Nanobody design against a DUF503 domain protein

The target is a DUF503 domain-containing protein from Chloroflexota, and the sequence used here may be one domain of it. The site is the edge of a β-sheet, together with a neighbouring helix.

Target sequence: MPIGSALVELEIPASNSLKDKRRVVKSVIARLRHRYNLAVAEVDSLDEWHRATIMLVTVANSSGYAHGLLEKAVDDLASWRLDCVIAAYEIEIW

Starting nanobody (VHH): QVQLVESGGGLVQPGRSLRLSCAASGYTRRIAYMAWYRQAPGKQRELVASIELGDTTNYADSVKGRFTISRDNGKNTVYLQMNSLKPEDTAVYYCNVGAERYWGQGTQVTVSS

The two are predicted to dock like this:
């Protein structure tokens, strides 16, 4: 049973505090959860003001579908123009 | 360990072209953001061009229509094609990857008669 993950590194250049960063990250997570069948959480850089690492996870009955869903979610995040920039990402199928 | 290697700088006459390259190595992840900045003597470093996931590009007003940013995702390489160069384009050009995470050492571009 394929499990897909995407590890996504974000920069939040306009953030002036940890509180500012967490507001942006919460908005990102909420929108991803609303639009997709994904589990989403911040998993690294928790104390940094300008950076966040989030992980997206899904399960599917095919590897191609899981990978395609995760690619679409990353592409949509980039298109939403939330106050963050995707710096890098990695998709893995388990 | 991440390394950025810039190339393509040099001395050229006004109106000529140069192509800058920046190859990133030592990455285990897919780079989504790449950019070129420049810094002239006595001035602050400024964004010249950026390219994001989905090949969305952004340019400084002073270079629009003359410069083109592009990338080769298979090689983690970003390019800056600089056409119709002007003396005002003289600067050290820096490669930037990962938004503010990694910077190259810079390559000098000099445009003079």
């Amino acid at each position: 049973m394929p499990i897909g993950s995407a590890l996504v590194e974000l920069e939040i250049p306009a953030s002036n505090s940890l509180k500012d960063k967490r507001r942006v990250v919460k908005s990102v997570i909420a929108r991803l959860r609303h639009r997709y069948n994904l589990a989403v959480a911040e998993v690294d850089s928790l104390d940094e003001w300008h950076r966040a690492t989030i992980m997206l996870v899904t399960v599917a009955n095919s590897s191609g579908y899981a990978h395609g869903l995760l690619e679409k979610a990353v592409d949509d995040l980039a298109s939403w123009r939330l106050d963050c920039v995707i710096a890098a990402y990695e998709i893995e199928i388990w | 360990q991440v390394q950025l290697v810039e190339s393509g700088g040099g001395l050229v006459q006004p109106g000529r072209s140069l192509r800058l390259s920046c190859a990133a190595s030592g990455y285990t992840r897919r780079i989504a953001y790449m950019a070129w900045y420049r810094q002239a003597p006595g001035k602050q470093r400024e964004l010249v061009a950026s390219i994001e996931l989905g090949d969305t590009t952004n340019y400084a007003d002073s270079v629009k229509g003359r410069f083109t940013i592009s990338r080769d995702n298979g090689k983690n390489t970003v390019y800056l094609q600089m056409n119709s160069l002007k003396p005002e384009d003289t600067a050290v050009y820096y490669c930037n990857v990962g938004a503010e995470r990694y910077w190259g050492q810079g390559t000098q571009v000099t445009v003079s008669s």

Residues are numbered sequentially along each chain, not by an antibody scheme. At the start, the nanobody's CDR1 makes backbone hydrogen bonds with the target strand that runs from Val85 to Glu90. CDR2 lies toward the helix around target Val74 and Ala78, and CDR3 reaches the acidic Glu9 and Glu11 on another target strand.

All structures and outcomes here are computed, not measured, with each change in binding reflecting how a predictive model rates that variant's interface. Every swap is made in the nanobody, on the best design so far, and is compared with that design.

1. E52D, in CDR2, comes out behind the starting design in the prediction. Binder Glu52 forms a salt bridge with target Arg81, and Asp52 forms the same bridge. Aspartate carries the same charge on a side chain one carbon shorter, so it may reach its partner less comfortably, but the contacts themselves do not explain the loss. Glu52 stays.

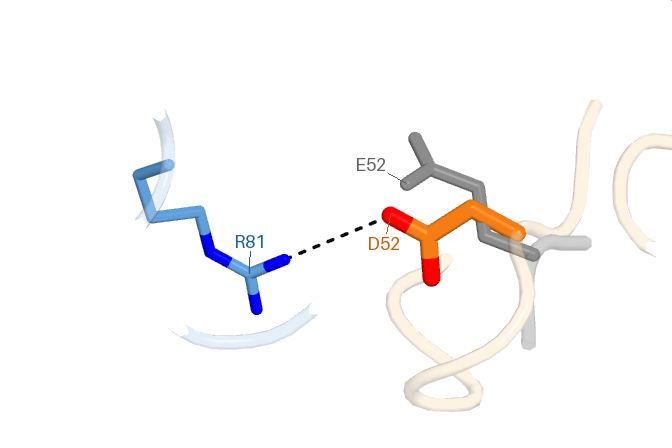
E52D beside target Arg81, with the old side chain in gray, the new one in orange and target residues in blue. Here and below, any dashes link polar atoms that lie close in one sampled model; only those that persist from model to model count as bonds in the text.

2. E100L, in CDR3, leaves predicted binding about where it was. Binder Glu100 only grazes target Arg51, and Leu100 finds no lasting partner. The neighbouring binder Arg101 also stops packing against target Glu9. Trading a charge for a hydrophobic group probably matters little because this side chain is hardly part of the interface. The swap is not kept.

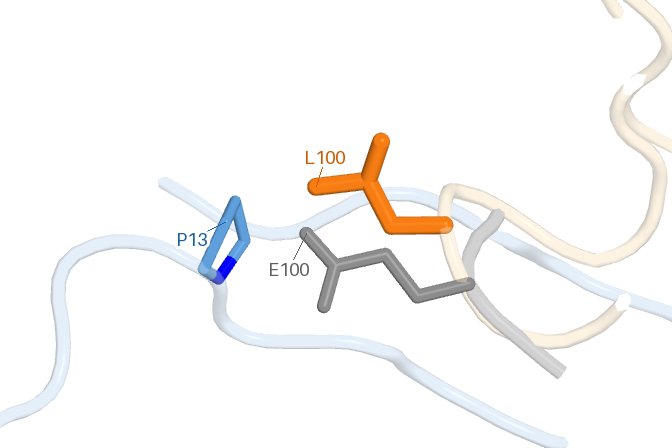
E100L, shown with target Pro13.

3. T28A, in CDR1, makes no appreciable difference in the prediction. Binder Thr28 has only a glancing contact with target Glu90, and Ala28 has no consistent contact at all. The threonine hydroxyl appears to contribute little here, and the starting design remains the best so far.

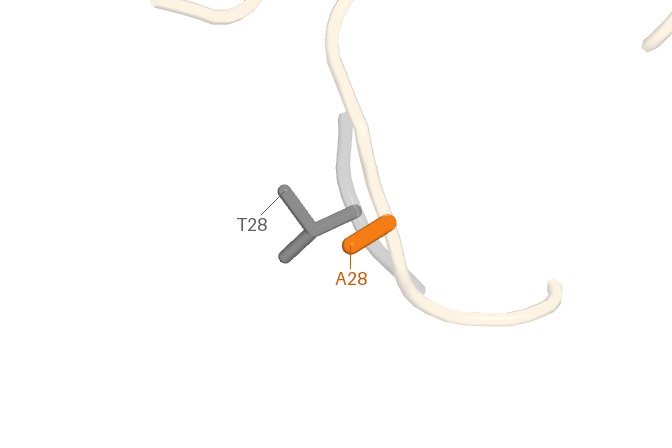
T28A, with no target residue near enough to be drawn.

4. R29K, in CDR1, comes out level in the prediction. Binder Arg29 packs against target Leu7 and Glu90 and forms salt bridges with Glu9 and Glu90. Lys29 keeps the bridge to Glu9, loses the one to Glu90, and lies along Glu9, Ala88, Tyr89 and Glu90. Both residues offer a positive charge on a long, flexible chain, which is likely why either suits this acidic patch. Arg29 is retained.

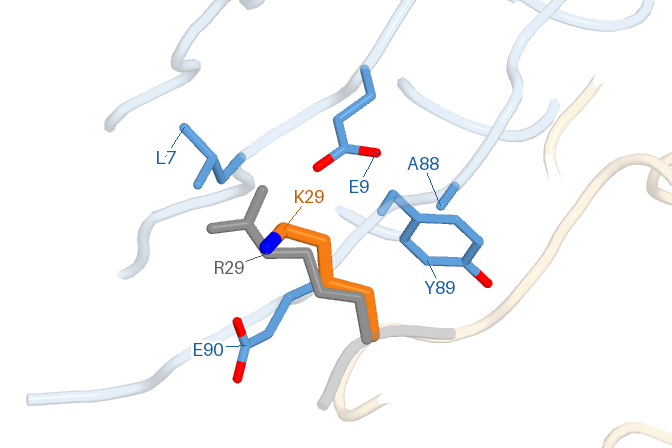
R29K among target Leu7, Glu9, Ala88, Tyr89 and Glu90.

5. G98V, in CDR3, is predicted to stabilize the complex. Binder Gly98, having no side chain, merely brushes target Glu11 and Ala87, whereas Val98 packs against Ala87. Binder Ala32 now packs against Ala87 too, while Arg101 loses its packing on target Glu9. The likely gain is a snugger nonpolar cover over the small Ala87 side chain, and valine may also make the loop less flexible than glycine does. This becomes the best design so far.

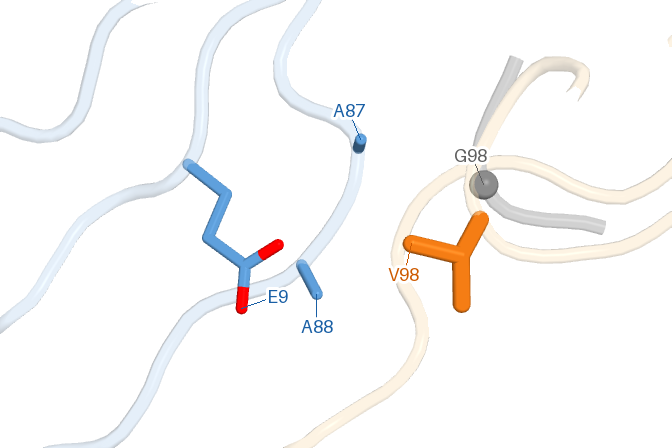
G98V with target Glu9, Ala87 and Ala88.

6. G54L, in CDR2, comes out ahead in the prediction. Binder Gly54 has no stable contact with the target, but Leu54 reaches the helix and packs against Asp75 and Ala78. Leucine can cover the alanine methyl group and the carbon portion of the aspartate, so the benefit probably comes from burying helix surface that glycine leaves open. Leu54 is carried forward along with Val98.

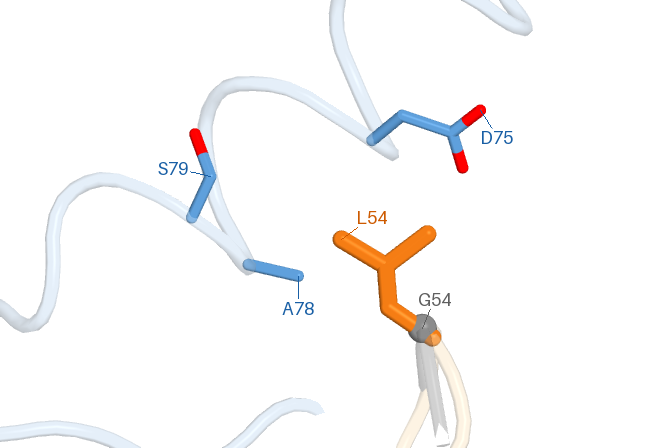
G54L next to target Asp75, Ala78 and Ser79.

7. A32K, in CDR1, is predicted to destabilize the complex severely. Binder Ala32 packs against target Ile86 and Ala87 and makes a backbone hydrogen bond with Ala87. With Lys32 the model cannot place the nanobody on the target with any confidence, so there are no new contacts to interpret. A plausible reason is that a long, charged side chain has no room in this close, nonpolar spot and disrupts the backbone pairing. Ala32 stays.

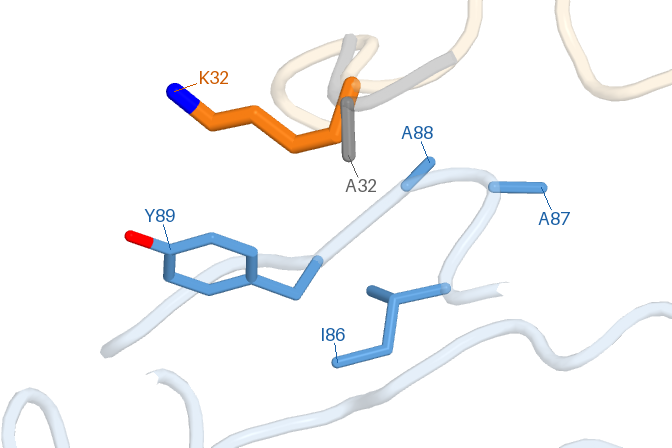
A32K with target Ile86, Ala87, Ala88 and Tyr89.

8. With A99F, in CDR3, the design comes out ahead in the prediction. Binder Ala99 packs only against target Glu11. Phe99 keeps that contact and extends to Pro13 and Val85, and binder Arg101 forms a salt bridge with Glu11, as it did at the start. Proline and valine offer nonpolar surfaces that suit an aromatic ring, and covering them is the likely source of the gain, perhaps helped by the salt bridge. The best design so far now carries G54L/G98V/A99F.

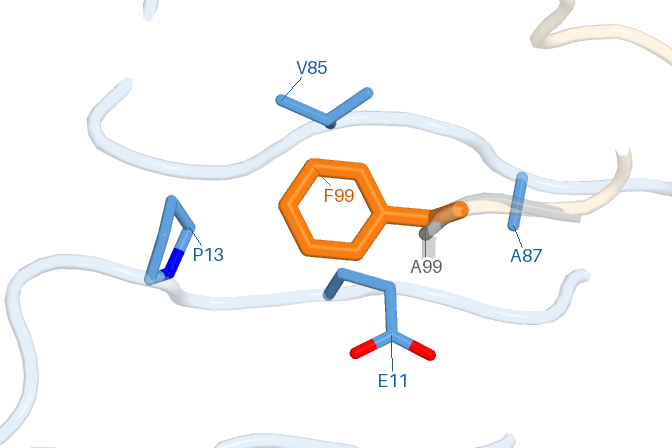
A99F with target Glu11, Pro13, Val85 and Ala87.

9. R29K, made this time on G54L/G98V/A99F, is predicted neither to stabilize nor to destabilize the complex. Here binder Arg29 packs against target Leu7, Glu9 and Glu90 and forms a salt bridge with Glu9. Lys29 preserves all of this except the Leu7 contact, and binder Tyr27 loses a hydrogen bond to Glu9. As in design 4, the charge pairing with Glu9 survives, which may be why the two residues are interchangeable. Arg29 again stays.

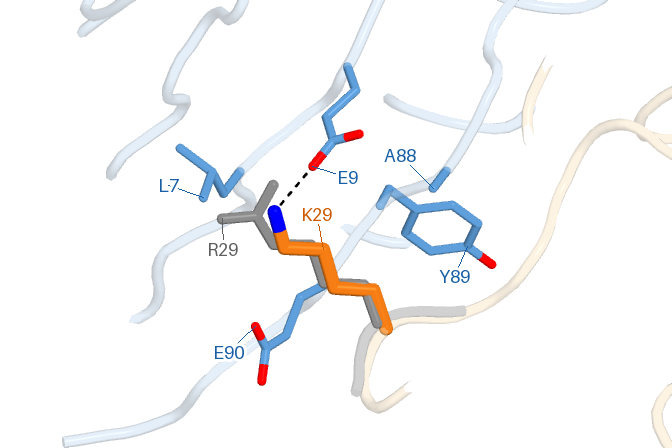
R29K in the updated nanobody, with target Leu7, Glu9, Ala88, Tyr89 and Glu90.

10. A32V, in CDR1, falls behind in the prediction. Binder Val32 keeps alanine's packing on target Ile86 and Ala87 and its backbone hydrogen bond, and it also touches Tyr89. Binder Leu53 gains a contact with target Val74, but binder Tyr27 comes off Ala88 and Val98 comes off Ala87. The branched side chain seems to make its extra contact by nudging its neighbours out of place. Taken with design 7, this suggests that space at position 32 is tight even for a nonpolar residue, and alanine is kept.

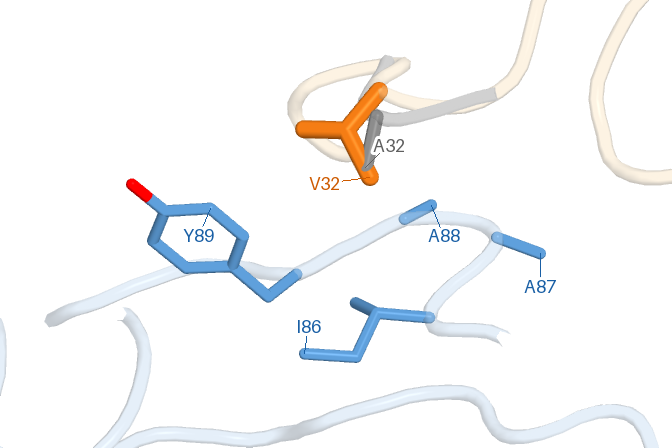
A32V with target Ile86, Ala87, Ala88 and Tyr89.

11. R30I, in CDR1, ties with the best design so far in the prediction. Binder Arg30 forms a salt bridge with target Glu71, packs against Tyr89, and hydrogen bonds to Tyr89 both backbone to backbone and through a side chain. Ile30 keeps only the packing and the backbone bond, and binder Arg29 slips off target Leu7. The lost polar contacts apparently add little net benefit, as is common where water competes for them. The swap is not adopted.

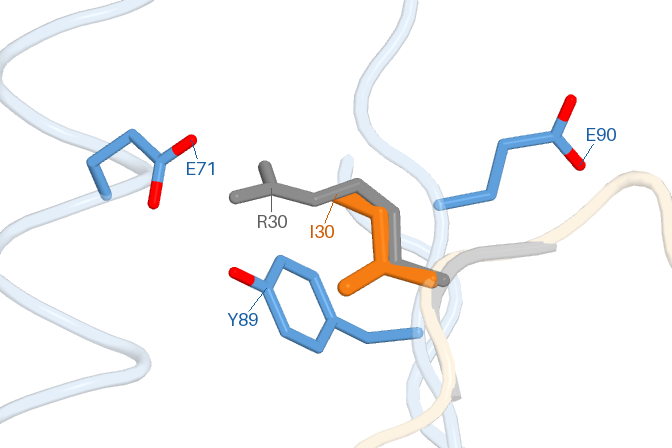
R30I with target Glu71, Tyr89 and Glu90.

12. R30Y also leaves the prediction essentially unchanged. Like isoleucine, binder Tyr30 packs against target Tyr89 and keeps the backbone hydrogen bond, while giving up the Glu71 salt bridge and the additional hydrogen bond. Binder Arg29 again loses Leu7. Since charged, aliphatic and aromatic residues fare alike, the useful part of position 30 is probably what they share: backbone pairing with Tyr89 and some bulk to lay against it. Arg30 remains.

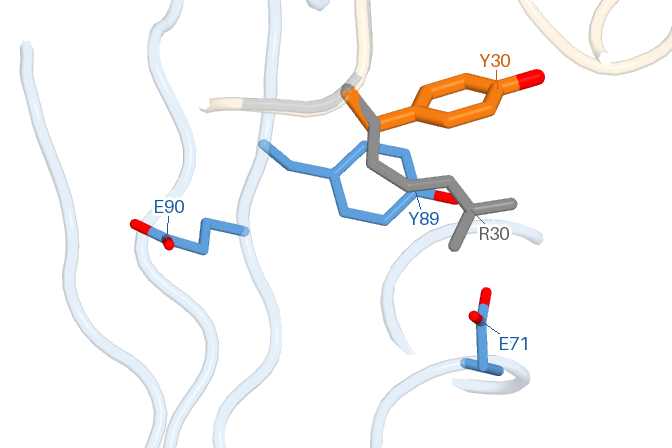
R30Y with target Glu71, Tyr89 and Glu90.

13. F99K, in CDR3, is predicted to destabilize the complex. Binder Lys99 still packs against target Glu11 but loses the contacts that Phe99 makes with Pro13 and Val85. Although its charge is opposite to that of Glu11, no salt bridge forms. Alanine and lysine both miss the nonpolar patch and both trail phenylalanine, which supports the idea that covering the patch is what counts. Phe99 is kept.

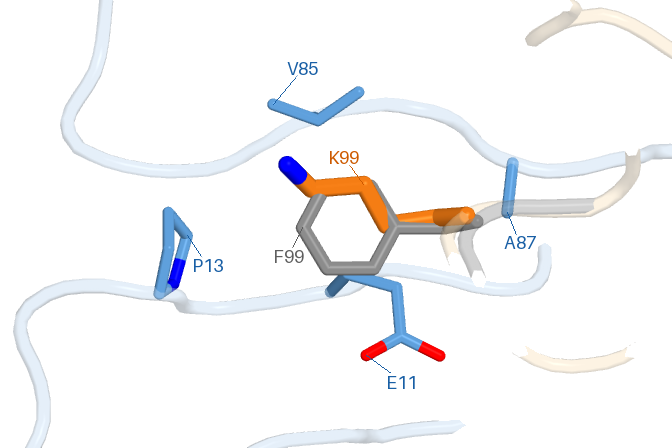
F99K with target Glu11, Pro13, Val85 and Ala87.

14. Y33F, in CDR1, comes out about even in the prediction. Binder Tyr33 and Phe33 both pack against target Val85 and make a backbone hydrogen bond with Ala87. The swap removes only the hydroxyl, which has no evident partner on the target, so the ring and backbone seem to do the work. Tyr33 stays.

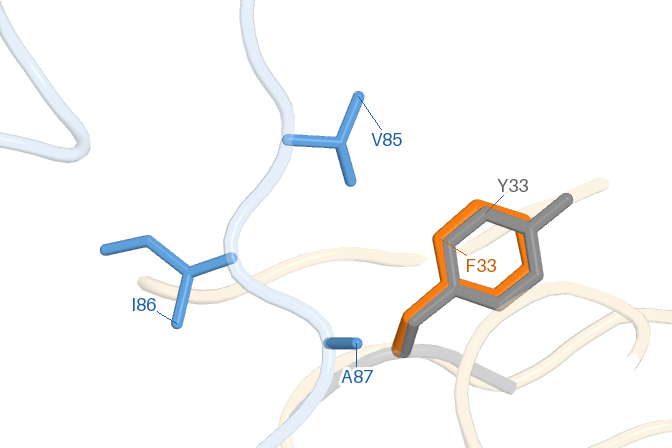
Y33F with target Val85, Ile86 and Ala87.

15. Y27G, in CDR1, puts the design behind in the prediction. Binder Tyr27 hydrogen bonds to target Glu9 and packs against Ala88, while Gly27 makes no lasting contact. The surrounding interface shifts as well. Binder Thr28 gains a hydrogen bond to target Glu90, Arg29 moves from Leu7 and Glu90 onto Ala88, Phe99 picks up Ala87, and Leu54 loses Asp75. The hydrogen bond to Glu9 is also lost in design 9 at no clear cost, so the penalty more likely comes from the missing ring or a looser loop. Tyr27 is retained.

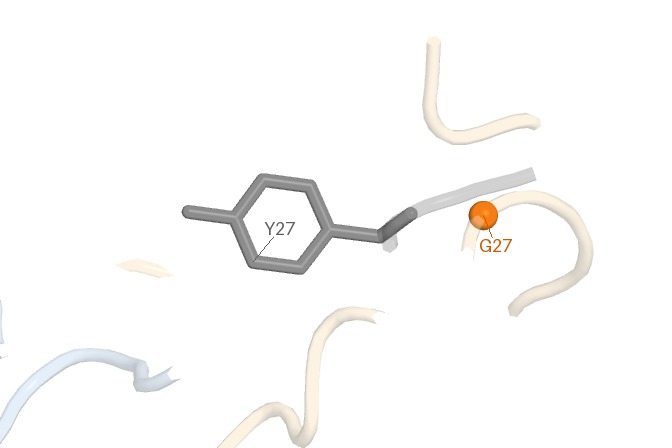
Y27G, with the old binder laid onto the new pose and no target residue near enough to be drawn.

16. Y33W, in CDR1, is predicted to make the complex less stable. Binder Trp33 keeps tyrosine's packing on target Val85 and its backbone hydrogen bond with Ala87. Binder Arg29 loses target Leu7, but that also happens in designs 11 and 12 without a penalty, so the contacts do not account for this result. Given that phenylalanine is tolerated, the larger indole may simply fit less well. The swap is dropped.

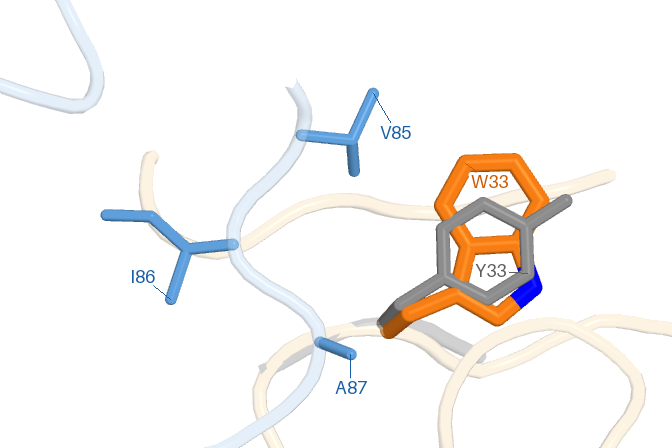
Y33W with target Val85, Ile86 and Ala87.

The best design overall is design 8, which carries G54L/G98V/A99F. It comes out far ahead of the starting nanobody in the prediction, and its interface is modelled with confidence.

Final sequence: QVQLVESGGGLVQPGRSLRLSCAASGYTRRIAYMAWYRQAPGKQRELVASIELLDTTNYADSVKGRFTISRDNGKNTVYLQMNSLKPEDTAVYYCNVVFERYWGQGTQVTVSS

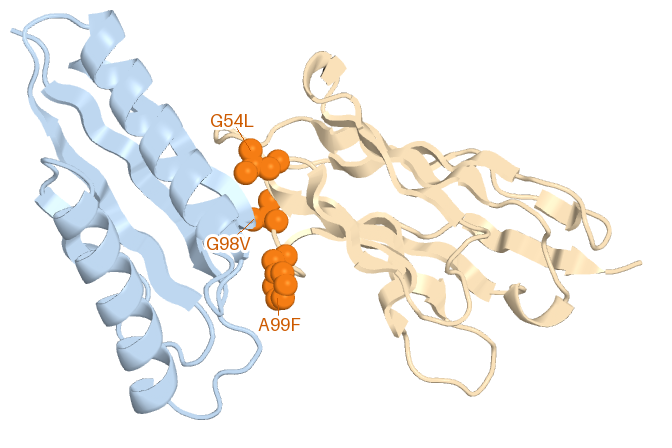
The whole final complex, with the target in pale blue, the binder in pale orange and the side chains that differ from the start as orange spheres.

Against this target, the predictions favor a binder that pairs its backbone with the edge strand and covers the nonpolar surface on either side. Binder positions 30, 32 and 33 supply the pairing, with target Tyr89 and Ala87. Position 32 does best as a small alanine, position 33 takes tyrosine or phenylalanine, and position 30 accepts arginine, isoleucine or tyrosine. The predicted gains all come from replacing glycine or alanine with a larger hydrophobic residue within reach of the target: Leu54 on the helix at Asp75, Ala78 and Ser79, Val98 on Ala87, and Phe99 across Glu11, Pro13 and Val85.

Around this core, the predictions favor keeping binder Tyr27 against target Ala88. Arginine and lysine serve equally at position 29, facing target Glu9. Binder Leu53 on Ala78 and Tyr89, and Arg101 paired with Glu9 and Glu11, are also part of the modelled interface, though neither is varied. Glutamate is preferred to aspartate at 52 in the starting design, where it pairs with target Arg81; in the final model it rests on Val85.

The swaps to avoid, going by the predictions, are larger residues at 32 (lysine above all), tryptophan at 33, glycine at 27 and lysine at 99. Those tried at 28 and 100, which hardly reach the target, bring no predicted benefit.